User: The target is the HTH-type transcriptional regulator SarZ from Macrococcus epidermidis.

Target sequence: MPKERQRFHCGRLEILDKLRSFLEVQIKLNKIEDEFELICKKYGITLRELFILQILYENKKLNITELKQYKFGENTGMSQHIKKLQVRDLVDRKRSKNDDRVVEVNIKDKGIKVIKEVKEEIEENKSLDVVLEPFIEI

Starting minibinder: MSRARKLSADTIFELLEFLQEYRFLFFILRRALGGDDDDDDDDDDDDDDDDDEEDFEFTEEQLEEMFQKLQELRRRLIKALS

In silico complex, binder last:
């Protein structure tokens, strides 16, 4: 009885058609990410590290498990990224007082400054406007 | 004057957050279909990582929920860019 739900034959074909329509979105996203990577290089961070800063900026404080749920590409190296950001004084790492196995990450003032400066560069970047226009026409 | 293209940085960051979730859901759904050998290229160290049951067993209801999330993310993305 439990093995009867293995009717992937019909559902799988419909799923593949849906995935193909979403693949076109993925290809256009790569161009947007390339422009962000160029901006990130000016600040010595990766795009993934920029995204970590943005998530922390919006949420103030998250633990490592919560950060791993925001998977921007591969989730390998989250601790190394956070350590790199901590060394640059962009974030803090502290154990939670309620659960000492939980490590919390906070954005610091320097990290907030980086995010704001990156946002200003994004708004001034006319190449990004050009990249976004074909994406809108899907 | 082309004011229709003045996307704020906050809007563009929201796009990236949606796109990150989009990439993750797309990756999971593709793996759940099990038809992609090119993604395990050069992974010869398969001692016990080759855990095929752990590769996203989902019910039909779970798959449909994920597709609904993908479709909602796509709509929000298009709306934010328009």
């Amino acid at each position: 009885m439990p093995k009867e739900r293995q009717r992937f034959h019909c559902g799988r074909l419909e799923i593949l058609d849906k995935l193909r329509s979403f693949l076109e979105v993925q290809i256009k996203l790569n161009k947007i990410e390339d422009e962000f990577e160029l901006i990130c290089k000016k600040y010595g961070i990766t795009l993934r590290e920029l995204f970590i800063l943005q998530i922390l900026y919006e949420n103030k404080k998250l633990n490592i498990t919560e950060l791993k749920q925001y998977k921007f590409g591969e989730n390998t190296g989250m601790s190394q990224h956070i350590k790199k950001l901590q060394v640059r004084d962009l974030v803090d790492r502290k154990r939670s007082k309620n659960d000492d196995r939980v490590v919390e990450v906070n954005i610091k003032d320097k990290g907030i400054k980086v995010i704001k400066e990156v946002k200003e560069e994004i708004e001034e970047n006319k190449s990004l406007d050009v990249v976004l226009e074909p994406f809108i026409e899907i | 004057m082309s004011r229709a293209r003045k996307l704020s940085a906050d809007t563009i960051f929201e796009l990236l957050e949606f796109l990150q979730e989009y990439r993750f859901l797309f990756f999971i759904l593709r793996r759940a279909l099990g038809g992609d050998d090119d993604d395990d290229d050069d992974d010869d160290d398969d001692d016990d990582d080759d855990d095929d049951e752990e590769d996203f067993e989902f019910t039909e209801e779970q798959l449909e929920e994920m597709f609904q999330k993908l479709q909602e993310l796509r709509r929000r993305l298009i709306k934010a860019l328009s």

Reply: Every structure and effect described here is computed by a model, not measured.

User: What does L77I do in the binder's helix 3?

Reply: It brings a predicted gain and becomes the incumbent. L77 rests on target F135, while I77 reaches I136 as well, so the branched side chain may fit this hydrophobic patch better. The pose also shifts: binder R30 picks up target L23 and I27, while binder E64 loses its salt bridge to target K18.

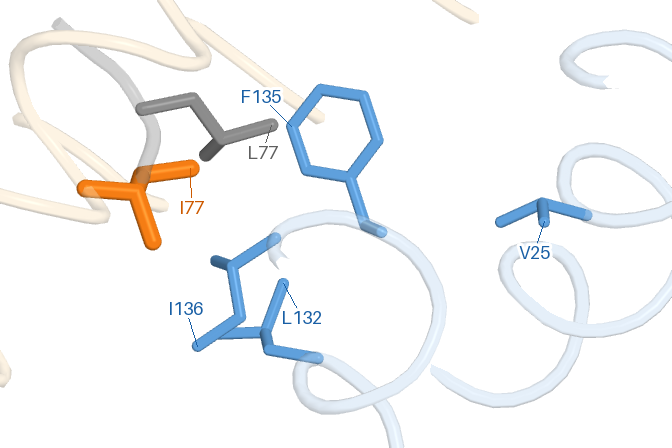
L77I near target F135 and I136, with the old side chain gray, the new one orange and target residues blue. Here and below, any dashes link polar atoms that lie close in one sampled model; the text goes by what most predictions agree on, which may be fewer bonds.

User: What about F13V with F26L, both in helix 1?

Reply: The pair scores far below the incumbent, and the model cannot place the binder reliably. Binder F13 had filled a site lined by target F36, L50, F51, Q54, I115 and I122, and binder F26 had covered target F22, L23 and Q26. Smaller side chains probably leave gaps, though either mutation could be responsible.

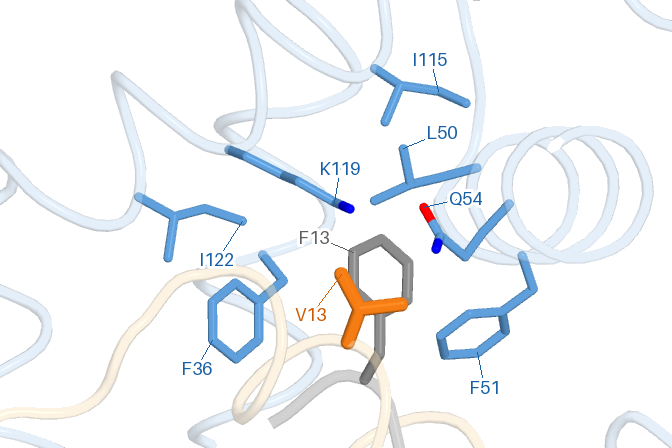
F13V with target F36, L50, F51, Q54, I115, K119 and I122.

User: And D44A with D47Y, in the binder's acidic loop?

Reply: This design ranks lower. Neither position holds a lasting contact with the target, before or after. Elsewhere, binder R30 loses a hydrogen bond and binder E60 gains a salt bridge, which offers no clear explanation.

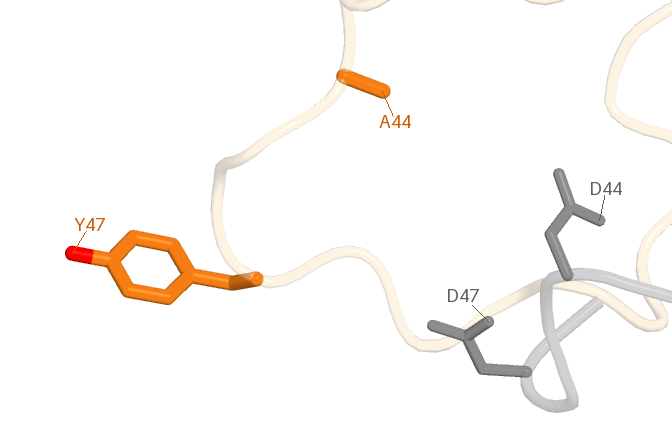
D44A and D47Y, with the old binder overlaid on the new pose and no target residue close enough to draw.

User: How does D47Y fare alongside L19M?

Reply: The predicted loss is large, and no dependable pose emerges. Binder L19, in helix 1, had leaned on target L29. Flexible methionine may hold that spot less well, but its effect cannot be separated from that of the loop mutation.

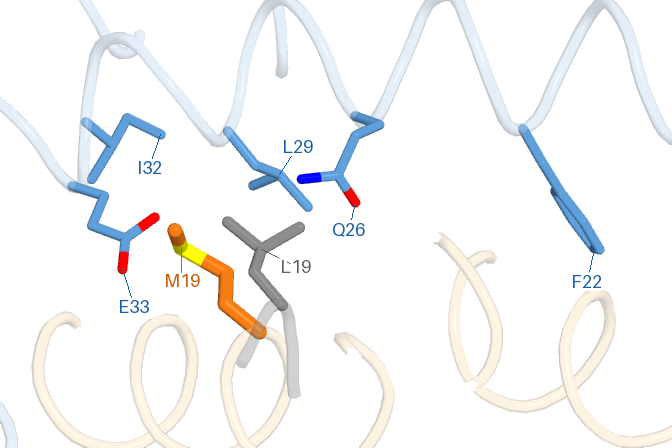
L19M with target F22, Q26, L29, I32 and E33.

User: What happens with L70F in helix 3?

Reply: It is predicted to destabilize the complex. L70 touches target F22 and F135, whereas F70 keeps F22 and trades F135 for V25. The binder moves, and its R30 comes away from target L23 and I27, suggesting that the ring is too bulky for the existing fit.

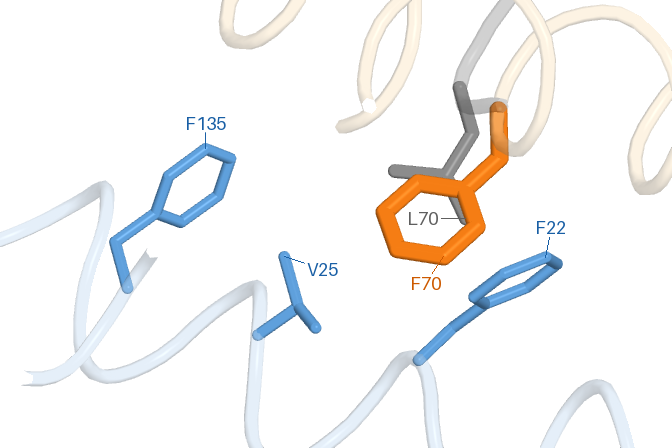
L70F with target F22, V25 and F135.

User: How about E17M and L19Y in helix 1?

Reply: Together they score above the incumbent, and both are carried forward. E17 had set a charged side chain against target F51, while the nonpolar M17 spreads across F51, I55 and F72. Binder Y19 keeps the contact with target L29 and adds packing and hydrogen bonds with Q26 and N30, as a ring tipped with a hydroxyl can. Both look like good chemical matches, but the pose shifts and neither is tested alone.

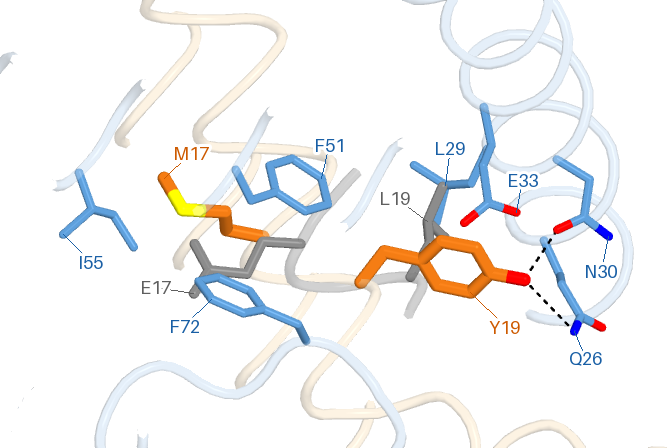
E17M and L19Y with target Q26, L29, N30, E33, F51, I55 and F72.

User: What does R74I do in helix 3?

Reply: The binder becomes much less likely to bind, by the model. Both arginine and isoleucine touch target F22, so the contacts do not account for the drop. Arginine's reach or charge may matter here.

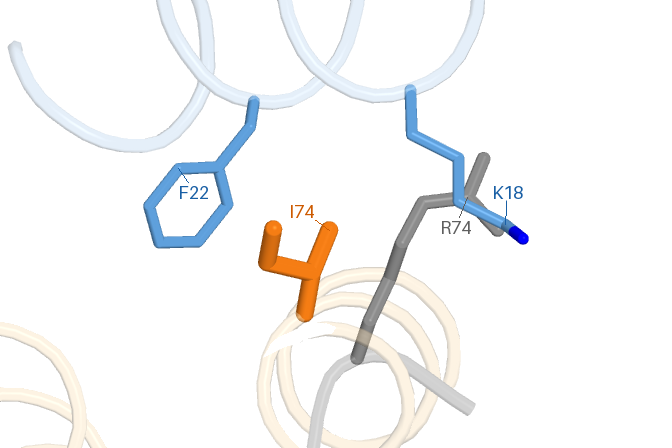
R74I near target K18 and F22, with the old binder overlaid on the new pose.

User: And E60D, in the same helix?

Reply: It ranks below the incumbent. E60 lies against target F8, and the shorter D60 touches both R7 and F8. The loss may stem from the accompanying shift in pose, which breaks the hydrogen bond from binder Y19 to target Q26 and lifts binder L29 off target L19 and L23.

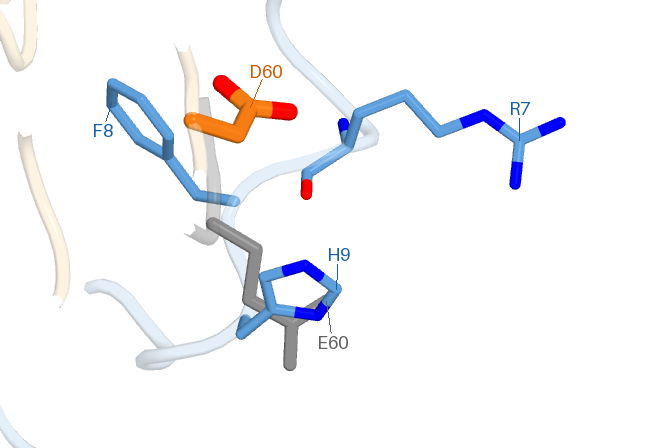
E60D near target R7, F8 and H9, with the old binder overlaid on the new pose.

User: What about M1L with E57Y?

Reply: The prediction is essentially unchanged, so the incumbent stays. Both positions lie in binder loops and make no persistent contact with the target in either form, which fits a neutral result.

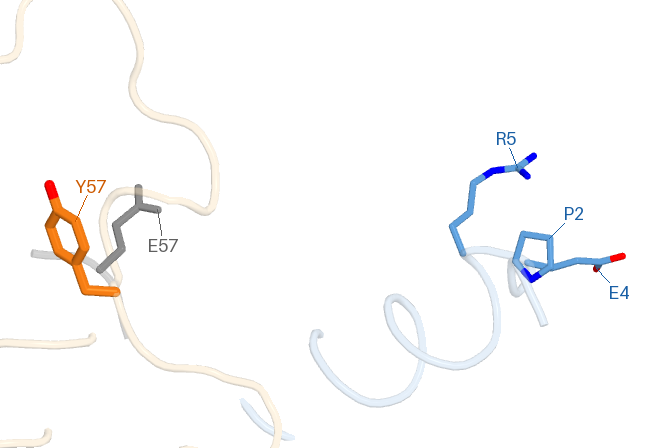
E57Y with target P2, E4 and R5.

User: How does L63I fare in helix 3?

Reply: It gives a predicted loss. L63 spans target R12, L16 and L19, but I63 retains only L16, and nearby binder F67 slips from target F22 to I15. Isoleucine branches closer to the backbone, which probably costs it the reach this site needs.

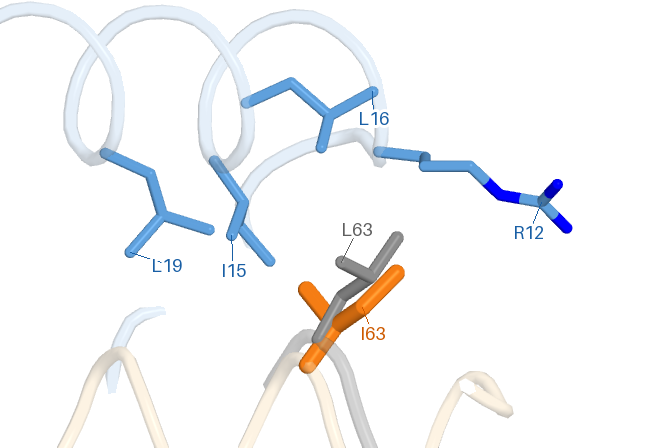
L63I with target R12, I15, L16 and L19.

User: And L63F combined with R74I?

Reply: That design ranks far lower. In an altered pose, binder F63 meets target I15 instead of R12, L16 and L19, while binder I74 stays on target F22. Since R74I alone already causes a large predicted loss, this says little about phenylalanine at 63.

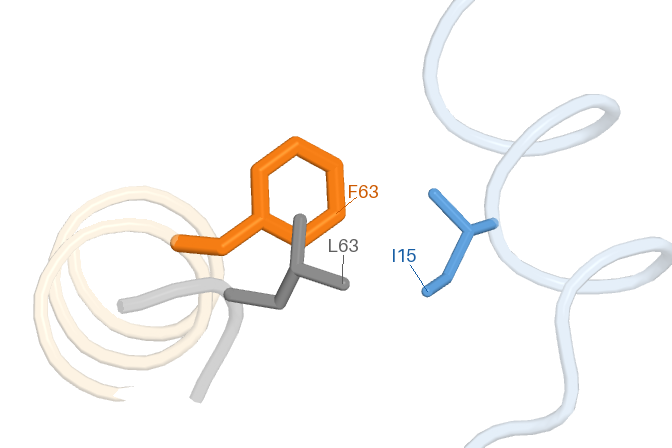
L63F near target I15, with the old binder overlaid on the new pose.

User: What happens when S2N accompanies E60D?

Reply: The combination is predicted to stabilize the complex and becomes the incumbent. Binder position 60 exchanges its contact with target F8 for a salt bridge to R12, and binder Y19 adds packing against target E33. The charge pairing is a plausible benefit, yet E60D alone ranks lower and forms no such bridge. Neither S2 nor N2, in the binder's opening loop, engages the target steadily, so the contacts leave it unclear why the pair differs.

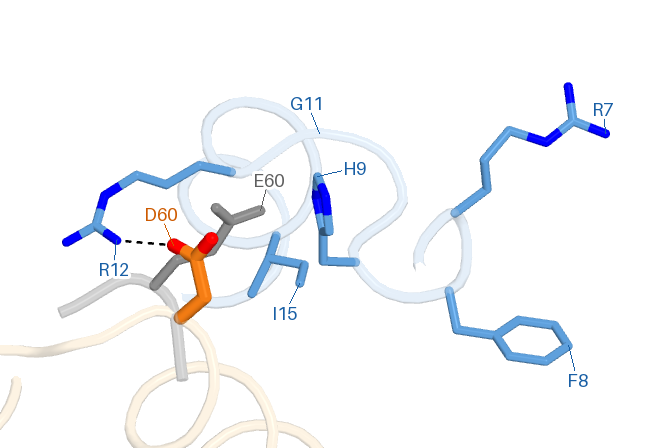
E60D with target R7, F8, H9, G11, R12 and I15.

User: What does D47Y do by itself?

Reply: It scores below the incumbent. The loop position still has no regular partner on the target, but the pose changes, and binder Y19 and R30 both lose hydrogen bonds to target Q26. Any effect seems indirect. This mutation may also contribute to the losses of the earlier designs that carry it.

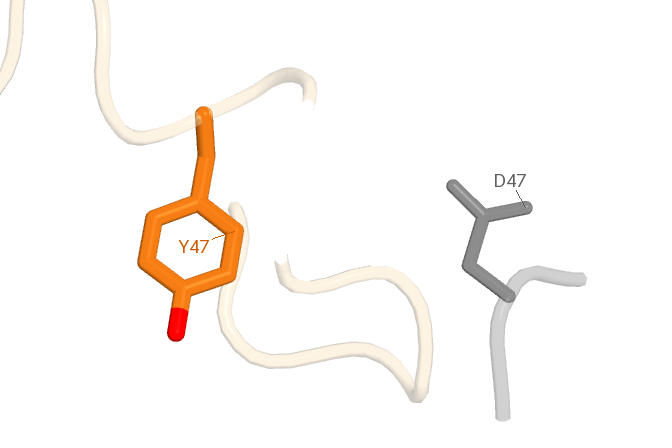
D47Y, with the old binder overlaid on the new pose and no target residue close enough to draw.

User: How about Q71E in helix 3?

Reply: The result is a large predicted loss. Q71 only grazes target F22, while E71 forms a salt bridge with target K18. However, the binder repositions, and its Y19 loses the hydrogen bond to target Q26 and the packing on E33. The new charge pair apparently does not make up for the disturbance along helix 1.

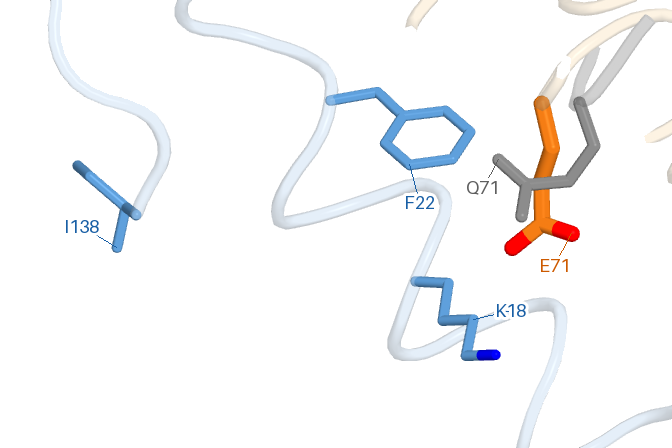
Q71E with target K18, F22 and I138.

User: And Q20S with F58D?

Reply: This pair scores far below the incumbent. Binder Q20, in helix 1, hydrogen-bonds to target E33 and lies against F51 and F72. The shorter S20 keeps F72 and bonds to the backbone of G73, but gives up E33 and F51. In the binder's loop, F58 has a backbone hydrogen bond to target R12 that D58 lacks. Either loss could matter, as could the shift that pulls binder F26 off target F22 and Q26.

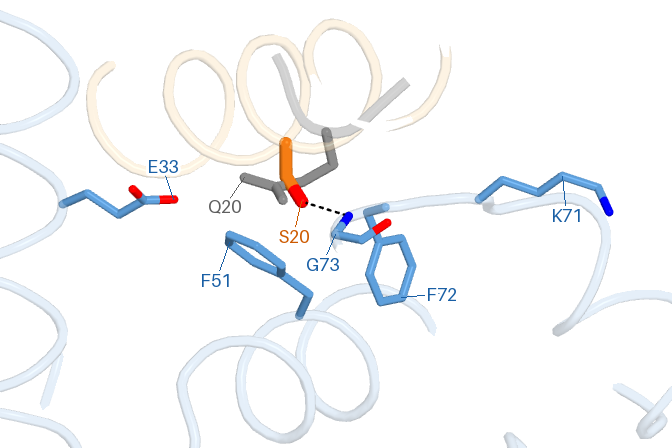
Q20S with target E33, F51, K71, F72 and G73.

User: What about R5K, in the binder's opening loop?

Reply: It is predicted to destabilize the complex sharply, although the charge is preserved. R5 merely brushes target V130 and K5 has no stable contact, too small a difference to explain the result. The pose does move: binder K6 finds target E123 and D129, while binder Y19 loses its hydrogen bond to target Q26 and binder F26 leaves target F22.

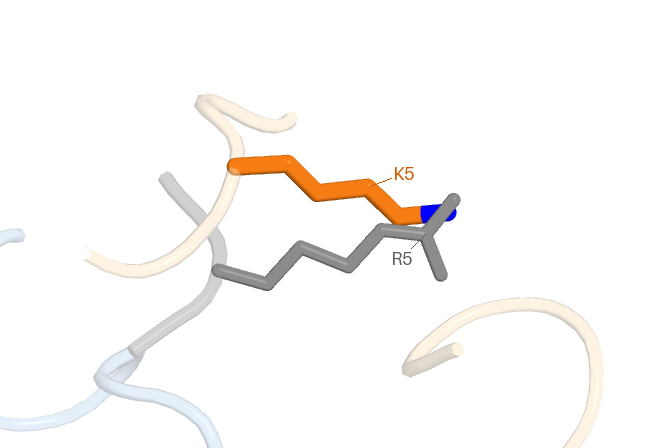
R5K, with no target residue close enough to draw.

User: How do A9V and R30V fare in helix 1?

Reply: They make binding less likely, by the model. Like A9, binder V9 sits against target K119, I122 and E123, but the backbone hydrogen bond to E123 disappears, perhaps because the larger side chain holds the helix away. Binder R30 had bonded to target Q26 and the backbone of L23, which valine's side chain cannot do, and V30 just skims target L19. The pose shifts too, and the two effects cannot be separated.

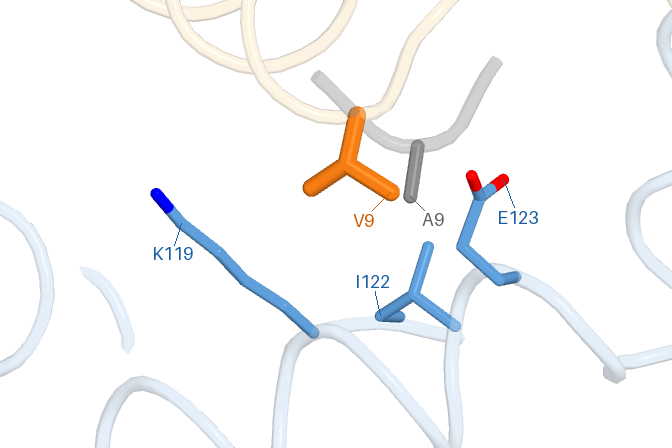
A9V with target K119, I122 and E123.

User: What does Y19V with Q71W do?

Reply: It ranks much lower than the incumbent. Binder V19 keeps only target L29, giving up the hydrogen bonds to Q26 and N30 and the packing on E33. Binder W71 leans on target K18 and F22, where glutamine hardly made contact. As the binder shifts, its F13 leaves target F36 and F51. Removing the tyrosine is a plausible cause, but the bulky tryptophan may contribute.

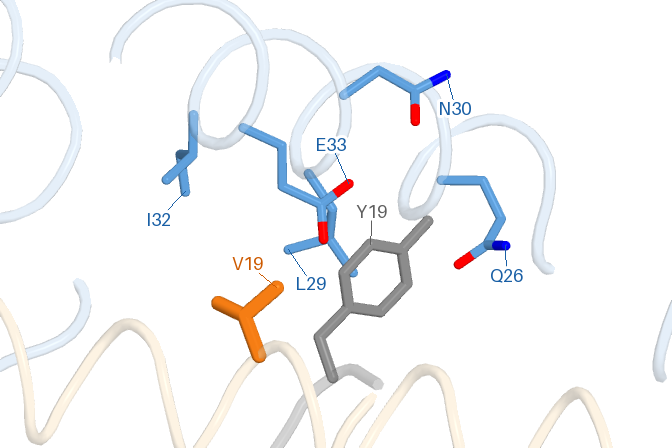
Y19V with target Q26, L29, N30, I32 and E33.

User: Which design is best overall?

Reply: The one carrying S2N, E17M, L19Y, E60D and L77I. It ranks far above the starting minibinder, and the model is confident in its interface.

Final sequence: MNRARKLSADTIFELLMFYQEYRFLFFILRRALGGDDDDDDDDDDDDDDDDDEEDFEFTDEQLEEMFQKLQELRRRIIKALS

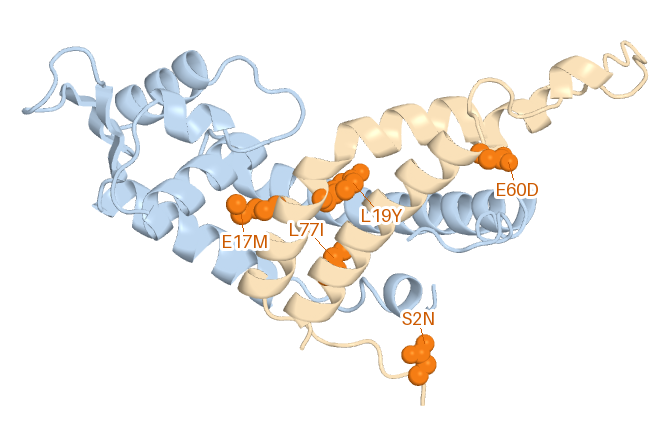
The final complex, with the target pale blue, the binder pale orange and side chains that differ from the start as orange spheres.

User: So what does this target want from a binder?

Reply: The predictions favor a broad hydrophobic face on helices 1 and 3, supported by long polar side chains. On helix 1, that means an aromatic F13 and nonpolar L16 and M17 around target F36, F51 and I55, plus F26 against target F22. Binder Y19 and R30 hydrogen-bond to target Q26, binder Q20 and R23 engage target E33, and a small A9 sits close to target E123. Support for these choices comes from paired mutations or the modelled contacts alone.

On helix 3, single mutations favor leucine over isoleucine at 63, leucine over phenylalanine at 70, glutamine over glutamate at 71, arginine over isoleucine at 74, and isoleucine over leucine at 77, beside target F135. Binder D60 pairs with target R12, but is favored only together with N2.

The predictions argue against shrinking the aromatic side chains, crowding the area around target F22, and adding a salt bridge at the expense of the existing fit. Several lower-ranking designs lose the bond between binder Y19 and target Q26, so it appears worth preserving. Even loop positions with little or no contact call for care, since the model prefers the binder's original R5 and D47 to K5 and Y47.